# Shaping a minibinder for a RimI-like acetylase

The target is a ribosomal protein S18 acetylase RimI-like enzyme from Nonomuraea. The binder is a helical protein of 77 residues.

Target sequence: MDIRPVEPADLPALVDLACTVFGPFYLDSFRPVVGETVFANRHGDWKGDYRRHLAGVHDPANGKFAAAAFVDDQLAGFVGWVVQESERHGEIDILAVTPGHRRLGLGRALLEHAMTQIKATGKVEMVSIGTGGDAFHAPARALYESFGFTPFPQVNYTRAI

Starting binder: MTDREIIERLKRAIRRMTFSHVQDLKFRLKNGLDVIGPGMLAYLTAEEIREMARRPEEEVRRAIEAALAAVEEELER

This is the structural model for those sequences.
């Protein structure tokens, strides 16, 4: 397994991976629960959201960093993180691992890489990760808790009118 | 600070935001909600916050909307 900084040429593969990994959340977990009106309002262009965000996911001049993991020269996952020096705060922005490479430890290795890079700055005193409380995000919650992150749950309520 | 300078400061802030913070900002803008929430505040300096506080709320909203549109246009290139 090889982990390296994201490069511009990786962008199409990163977008495809993100849409593959997160698509089931939007289409199978969120949309059926909240209904078409709420879904269209909040996430109607979710693929475009990923495309635009990932175009700038590794942008050190703006405190945004990303690394990609390759297994047998194929993209297997990536992690993005943010360093906000004025707040002494690091945040894990996005973490995605291909379903076809569901090896124990790839998500952990990517998260460990991001944590190591954040700590190496010497400029951060706390790190946060946001994730959902739904069934789709259960593996992510388990991973983060295994790293010593303490959950503080929040709930969002919506309805159409 | 000039209107142009404020927009450039807001663009810098938006470029630093996480995926979830940008999604929240878009939701707030689309629905006419307060756009300067805890997520947005994390990306502004004290000077920028003071400058935003001096201006009419609708003027700040329009500047944020313009800055977001500009950043997204840059990312689409």
């Amino acid at each position: 397994m090889d982990i390296r900084p994201v490069e511009p040429a990786d962008l199409p593969a990163l977008v495809d991976l993100a849409c593959t990994v997160f698509g089931p959340f939007y289409l199978d977990s969120f949309r059926p629960v909240v209904g078409e009106t709420v879904f269209a309002n909040r996430h109607g262009d979710w693929k475009g959201d990923y495309r635009r965000h990932l175009a700038g996911v590794h942008d050190p001049a703006n405190g945004k960093f990303a690394a990609a993991a390759f297994v047998d020269d194929q993209l297997a996952g990536f992690v993005g993180w943010v360093v906000q020096e004025s707040e002494r705060h690091g945040e894990i922005d996005i973490l995605a691992v291909t379903p076809g490479h569901r090896r124990l430890g790839l998500g952990r290795a990517l998260l460990e890489h991001a944590m190591t890079q954040i700590k190496a700055t010497g400029k951060v005193e706390m790190v946060s990760i946001g994730t959902g409380g739904d069934a789709f995000h259960a593996p992510a919650r388990a991973l983060y808790e295994s790293f010593g992150f303490t959950p503080f749950p929040q709930v969002n309520y919506t309805r159409a009118i | 600070m000039t209107d142009r300078e404020i927009i450039e400061r807001l663009k810098r802030a938006i470029r630093r935001m996480t995926f979830s913070h940008v999604q929240d900002l878009k939701f707030r803008l689309k629905n006419g909600l307060d756009v300067i929430g805890p997520g947005m505040l994390a990306y502004l300096t004290a000077e920028e916050i003071r400058e935003m506080a001096r201006r009419p709320e609708e003027e700040v909203r329009r500047a944020i909307e313009a800055a977001l549109a500009a950043v997204e246009e840059e990312l689409e290139r």

The site spans target helices carrying N41 to H43 and D49 to A55, the N62 loop, and strands bearing K64, V82, E91 and D93.

All structures and effects here come from comparing computed models, and none is measured. Each step makes one change to the parent, meaning the best binder so far.

## The interface center and its flanks

Step 1. Is F19A, at the start of binder helix 2, a predicted improvement over the parent?

Result: No, it is a large step backward. F19 rests against target D49, Y50 and H53, while its backbone hydrogen-bonds to H53 and D93. With alanine, no reliable binding arrangement emerges, suggesting that the ring anchors the binder.

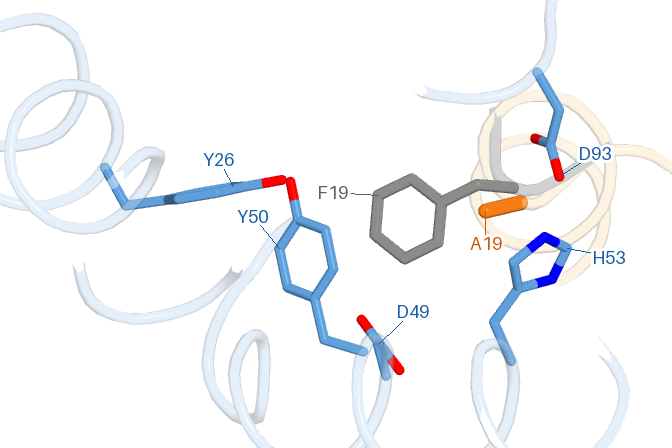
F19A overlaid on the parent's pose near target Y26, D49, Y50, H53 and D93, with the old side chain gray, the new one orange and target residues blue. Here and below, any dashes link polar atoms that lie close in one sampled model; the text goes by what most predictions agree on, which may be fewer bonds.

Step 2. Could you tell me whether A70E, in helix 5, improves predicted affinity?

Result: Yes, predicted affinity improves, and A70E joins the parent. Neither side chain holds a steady contact with the target. Elsewhere, binder R16 gains a hydrogen bond to the backbone of target A61, binder F19 reaches target I94, and binder L75 leaves target R52. Any benefit is presumably indirect.

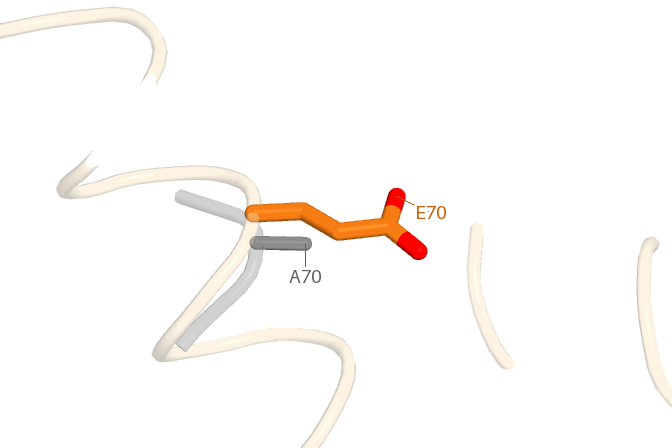
A70E, with no target residue near enough to draw.

Step 3. Would Q23M, in helix 2, be expected to raise or lower binding?

Result: Neither; binding likely stays about the same, and the parent stands. Glutamine's hydrogen bond to target H43 gives way to methionine packing against target D49, apparently an even trade. The binder's R16 bond to target A61 and F19 contact with target I94 also vanish, so neither seems essential.

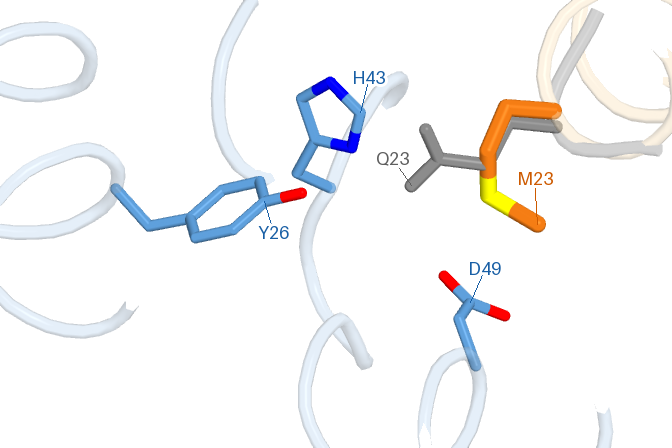
Q23M beside target Y26, H43 and D49.

Step 4. Should I worry that F19R, in helix 2, might wreck binding?

Result: Yes, binding is predicted to worsen sharply. Phenylalanine lies against target D49, Y50, H53 and I94, whereas the arginine variant finds no dependable placement. Although target aspartates are nearby, a long, charged side chain seems no better able than alanine to replace a flat, nonpolar ring.

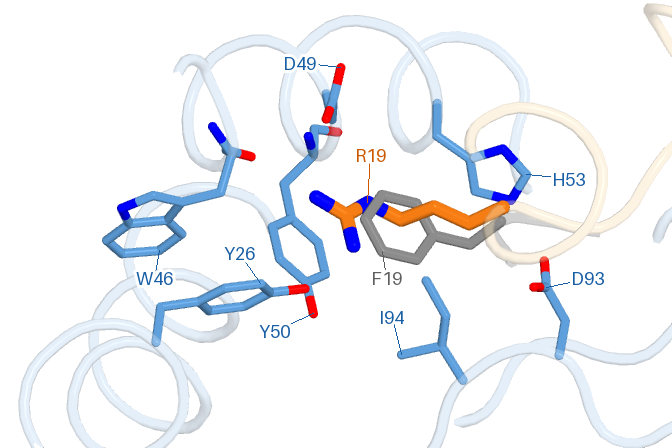
F19R overlaid on the parent's pose among target Y26, W46, D49, Y50, H53, D93 and I94.

Step 5. Does M17Q, in the loop before helix 2, retain, exceed or fall short of the parent's predicted binding?

Result: It falls far short. M17 only grazes target H53 and K64, yet glutamine leaves the complex without a convincing model. Such light contact does not explain the loss. Perhaps the nonpolar methionine helps shape the loop leading to binder F19.

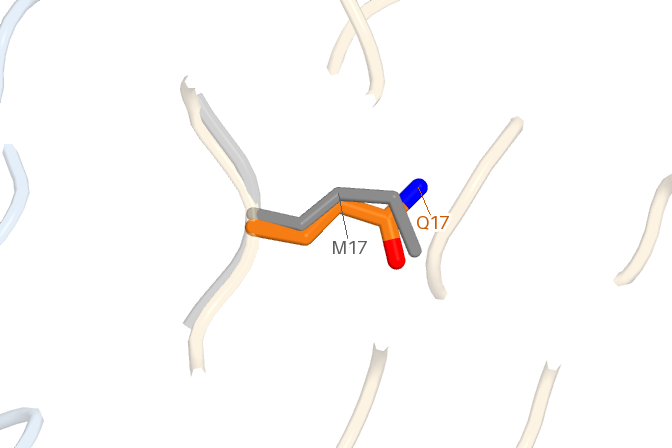
M17Q overlaid on the parent's pose, with no target residue close enough to show.

## Helix 5 and the far end of helix 2

Step 6. Is the L75M variant, in helix 5, a predicted improvement?

Result: No, it is on par and is not kept. Leucine touches target A55, while the longer, flexible methionine also reaches R52 and G56. Wider contact at this edge brings no evident benefit.

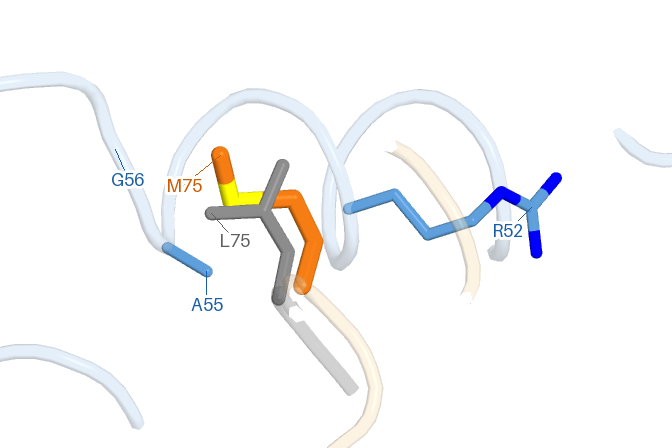
L75M beside target R52, A55 and G56.

Step 7. Can you say whether N31Y, in helix 2, improves modelled affinity?

Result: No, modelled affinity drops steeply. Tyrosine keeps a hydrogen bond to target N41 and adds packing against it. The binder's R16 bond to target A61 and F19 contact with target I94 disappear, but that was harmless in step 3. The contacts leave the drop unexplained, though the bulky ring may shift the binder.

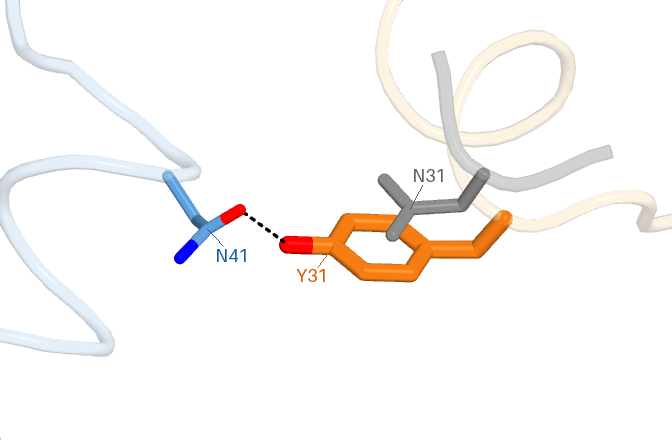
N31Y next to target N41.

Step 8. Should L75I, in helix 5, be expected to raise or lower binding?

Result: Lower it, most likely. Isoleucine touches target A55 just as leucine does, and the contacts with target A61 and I94 lapse again. Since methionine is tolerated, the trouble may be isoleucine's branching next to the backbone, which suits a helix less well.

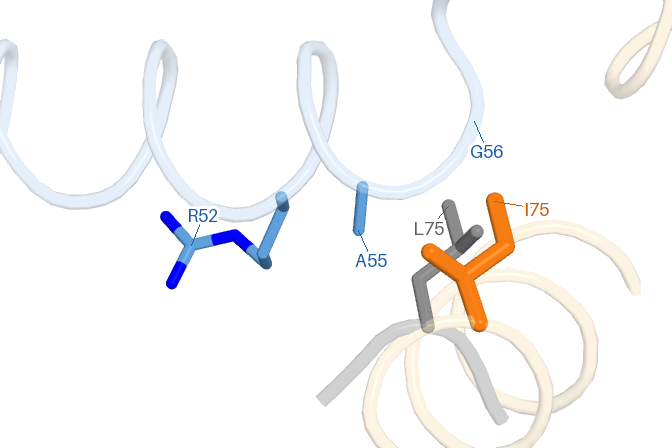
L75I near target R52, A55 and G56.

Step 9. Is there reason to fear that E76Y, in helix 5, harms binding?

Result: Yes, binding is predicted to worsen. Glutamate forms salt bridges with target R51 and R52. Tyrosine lies against these arginines and hydrogen-bonds to the R52 backbone, but cannot balance their charge, which probably accounts for the decline. The contacts with target A61 and I94 also go.

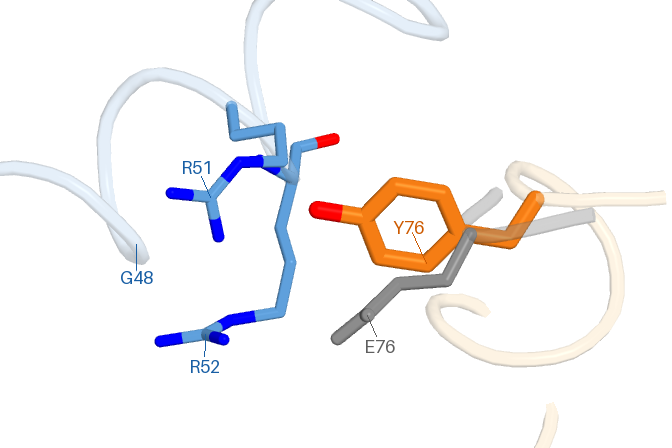
E76Y beside target G48, R51 and R52.

## Helix 3 and the adjoining loop

Step 10. Does Y43S, in helix 3, match, surpass or trail the parent's predicted binding?

Result: It matches it, and the parent stays. Tyrosine leans on target Q84, which the small serine only brushes, and binder R16 loses its bond to target A61. The ring appears to contribute little.

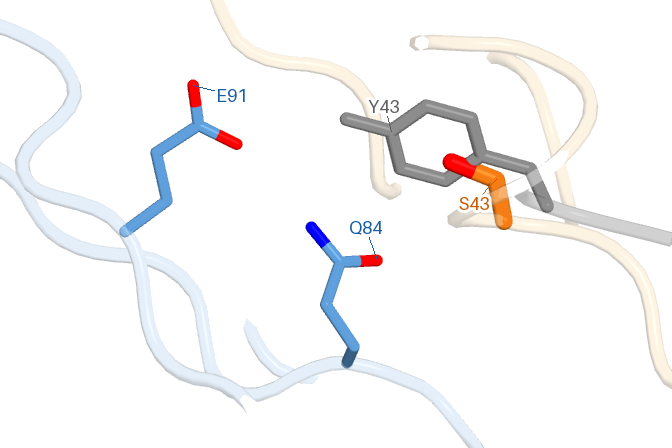
Y43S near target Q84 and E91.

Step 11. Is T45S, in the loop after helix 3, a computed improvement?

Result: No, it comes out level and is set aside. Neither small hydroxyl side chain engages the target consistently. Binder Q23 gains a hydrogen bond to target Y26, without apparent benefit.

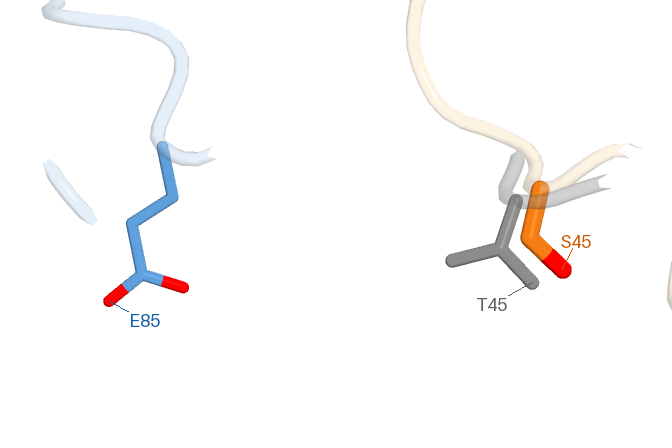
T45S with target E85 nearby.

## Around the start of helix 2 and target Q84

Step 12. Would you tell me whether V22Y, in helix 2, improves predicted affinity?

Result: Yes, predicted affinity rises, and V22Y is carried forward with A70E. Valine has no lasting target contact, whereas tyrosine packs against target D49 and H53 and hydrogen-bonds to R52. A long ring with a polar tip plausibly suits this charged surface. The gain comes even though binder R16 loses its bond to target A61.

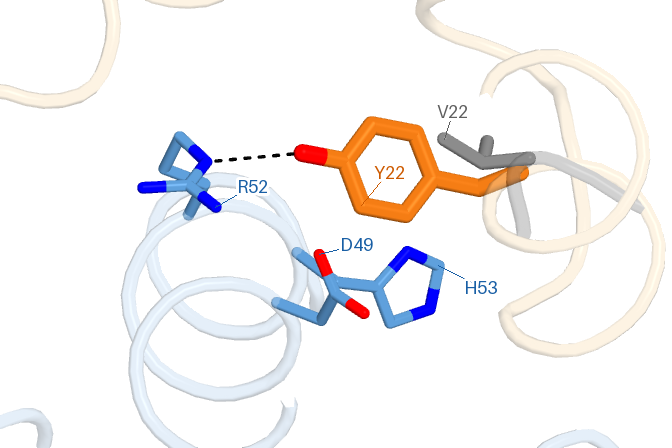
V22Y beside target D49, R52 and H53.

Step 13. Is Y43L, in helix 3, expected to raise or lower binding?

Result: Neither; binding is likely unchanged, so tyrosine stays. In this parent, tyrosine only skims target Q84, as does leucine. Binder R15 loses a backbone bond to target K64, binder Y22 leaves target H53, and binder K26 loses its salt bridge to target D49, all without clear cost.

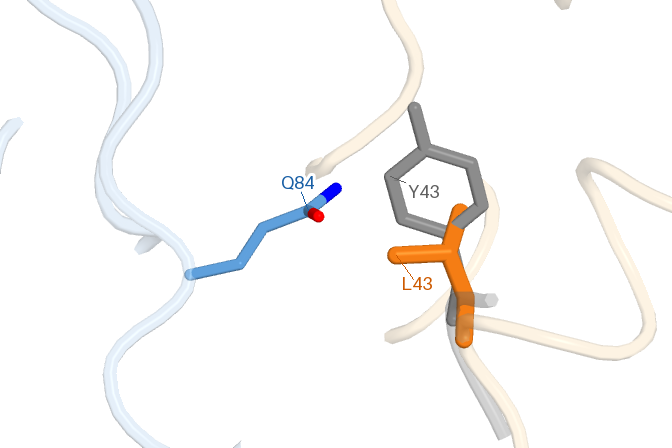
Y43L next to target Q84.

Step 14. Should I be concerned that T18Y, in the loop before helix 2, could spoil binding?

Result: Yes, predicted binding is much worse. Threonine nestles against target E91 and D93, and the tyrosine variant yields no trustworthy complex. A large ring may not fit against these strands.

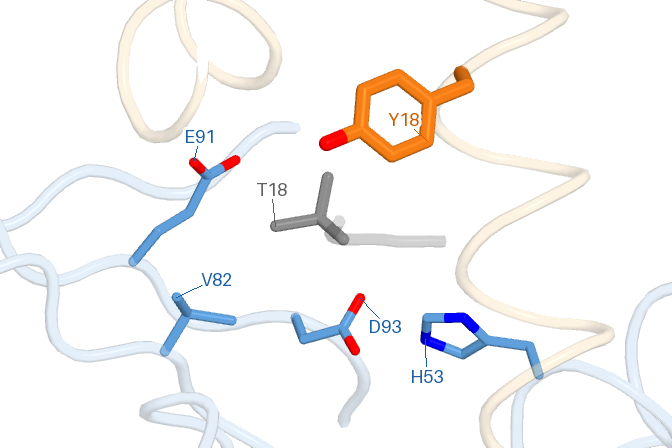
T18Y overlaid on the parent's pose near target H53, V82, E91 and D93.

Step 15. Does T18I, in that same loop, retain, exceed or fall short of the parent's modelled binding?

Result: It falls short by a wide margin, also without a credible docked structure. Isoleucine branches like threonine but is larger and has no hydroxyl. Together with step 14, this suggests that the spot beside target E91 and D93 needs a side chain that is small and probably polar.

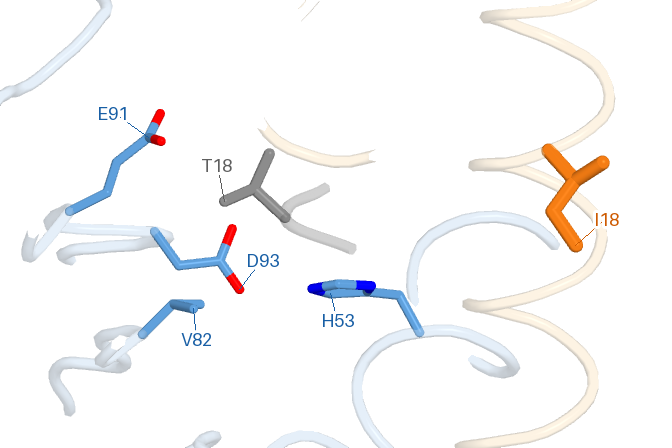
T18I overlaid on the parent's pose beside target H53, V82, E91 and D93.

Step 16. Is Y22K, in helix 2, a predicted improvement over the parent?

Result: No, it is a step backward. Lysine touches and hydrogen-bonds to target H53, but gives up tyrosine's contacts with D49 and R52 and brings positive charge near target K64. Binder Q23 also loses its hold on target D49. Repulsion may add to the cost of losing the ring, which valine lacks too.

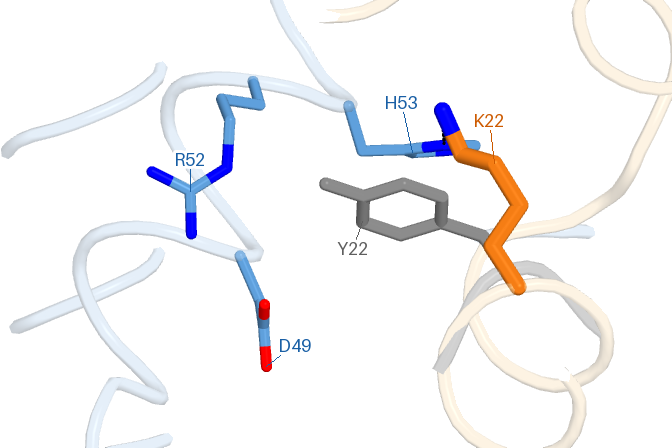
Y22K among target D49, R52 and H53.

Step 17. Could you say whether H21Q, in helix 2, improves computed affinity?

Result: Yes, computed affinity improves, and H21Q enters the parent. Histidine just brushes target E91, and glutamine just brushes target Q84. Binder R16 regains its bond to target A61, but that bond has not tracked outcomes, so the contacts offer no clear explanation.

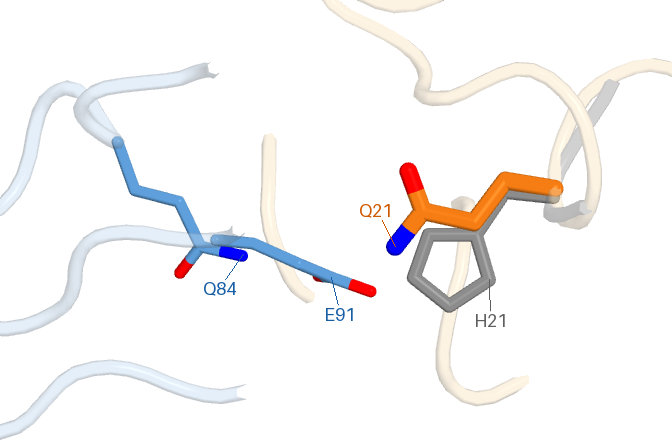
H21Q near target Q84 and E91.

## Helix 2 and the loop beyond it

Step 18. Would I36L, in the loop after helix 2, be expected to raise or lower binding?

Result: Neither, in all likelihood, and the change is dropped. Neither of these similar nonpolar residues contacts the target steadily. Binder L75 gains contact with target G56, while binder R16 lets go of target A61 and binder E76 of target R52, with little net effect.

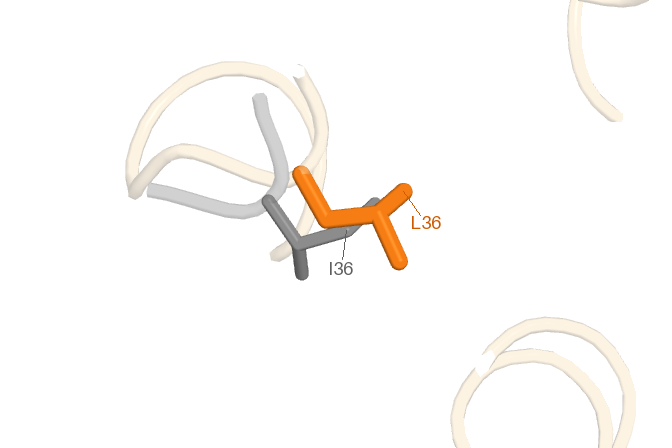
I36L, with no target residue within drawing range.

Step 19. Need I worry that F27M, in helix 2, might damage binding?

Result: No, it seems to leave predicted binding alone, and the parent is kept. Methionine rests on target R42 as phenylalanine does, so a sizeable nonpolar side chain appears sufficient there.

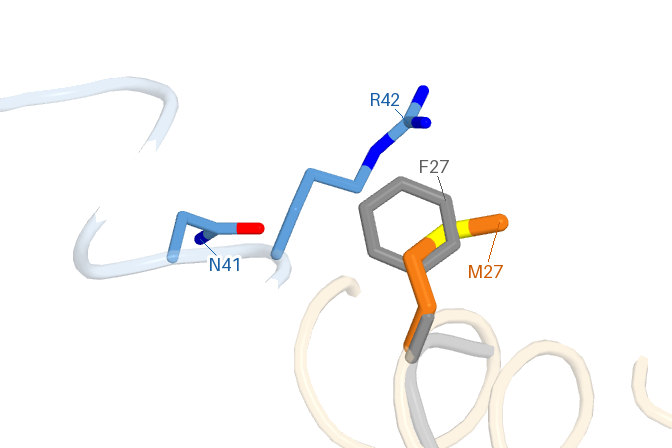
F27M beside target N41 and R42.

## The whole interface

The best design combines A70E, V22Y and H21Q. Its predicted binding is far better than the starting binder's, and its interface is modelled with confidence.

Final binder: MTDREIIERLKRAIRRMTFSQYQDLKFRLKNGLDVIGPGMLAYLTAEEIREMARRPEEEVRRAIEAALAEVEEELER

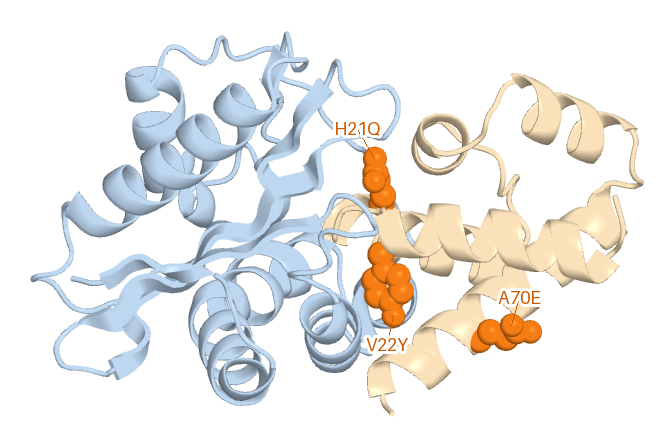
The final complex, with the target pale blue, the binder pale orange and side chains that differ from the start as orange spheres.

The predictions favor keeping the binder's M17, T18 and F19 together: methionine in the loop, a small polar residue against target V82, E91 and D93, and a nonpolar ring against target D49, Y50, H53 and I94. They also favor tyrosine at binder position 22, reaching target D49, R52 and H53, asparagine at 31 by target N41, and negative charge at 76 facing target R51 and R52. Glutamine at 21 and glutamate at 70 are preferred for reasons that remain unclear.

Binder positions 23, 27, 36, 43 and 45 accept the substitutions tried, and 75 takes leucine or methionine. The models argue against glutamine at 17, extra bulk at 18 or 31, losing the ring at 19, lysine at 22, isoleucine at 75 and giving up the charge at 76.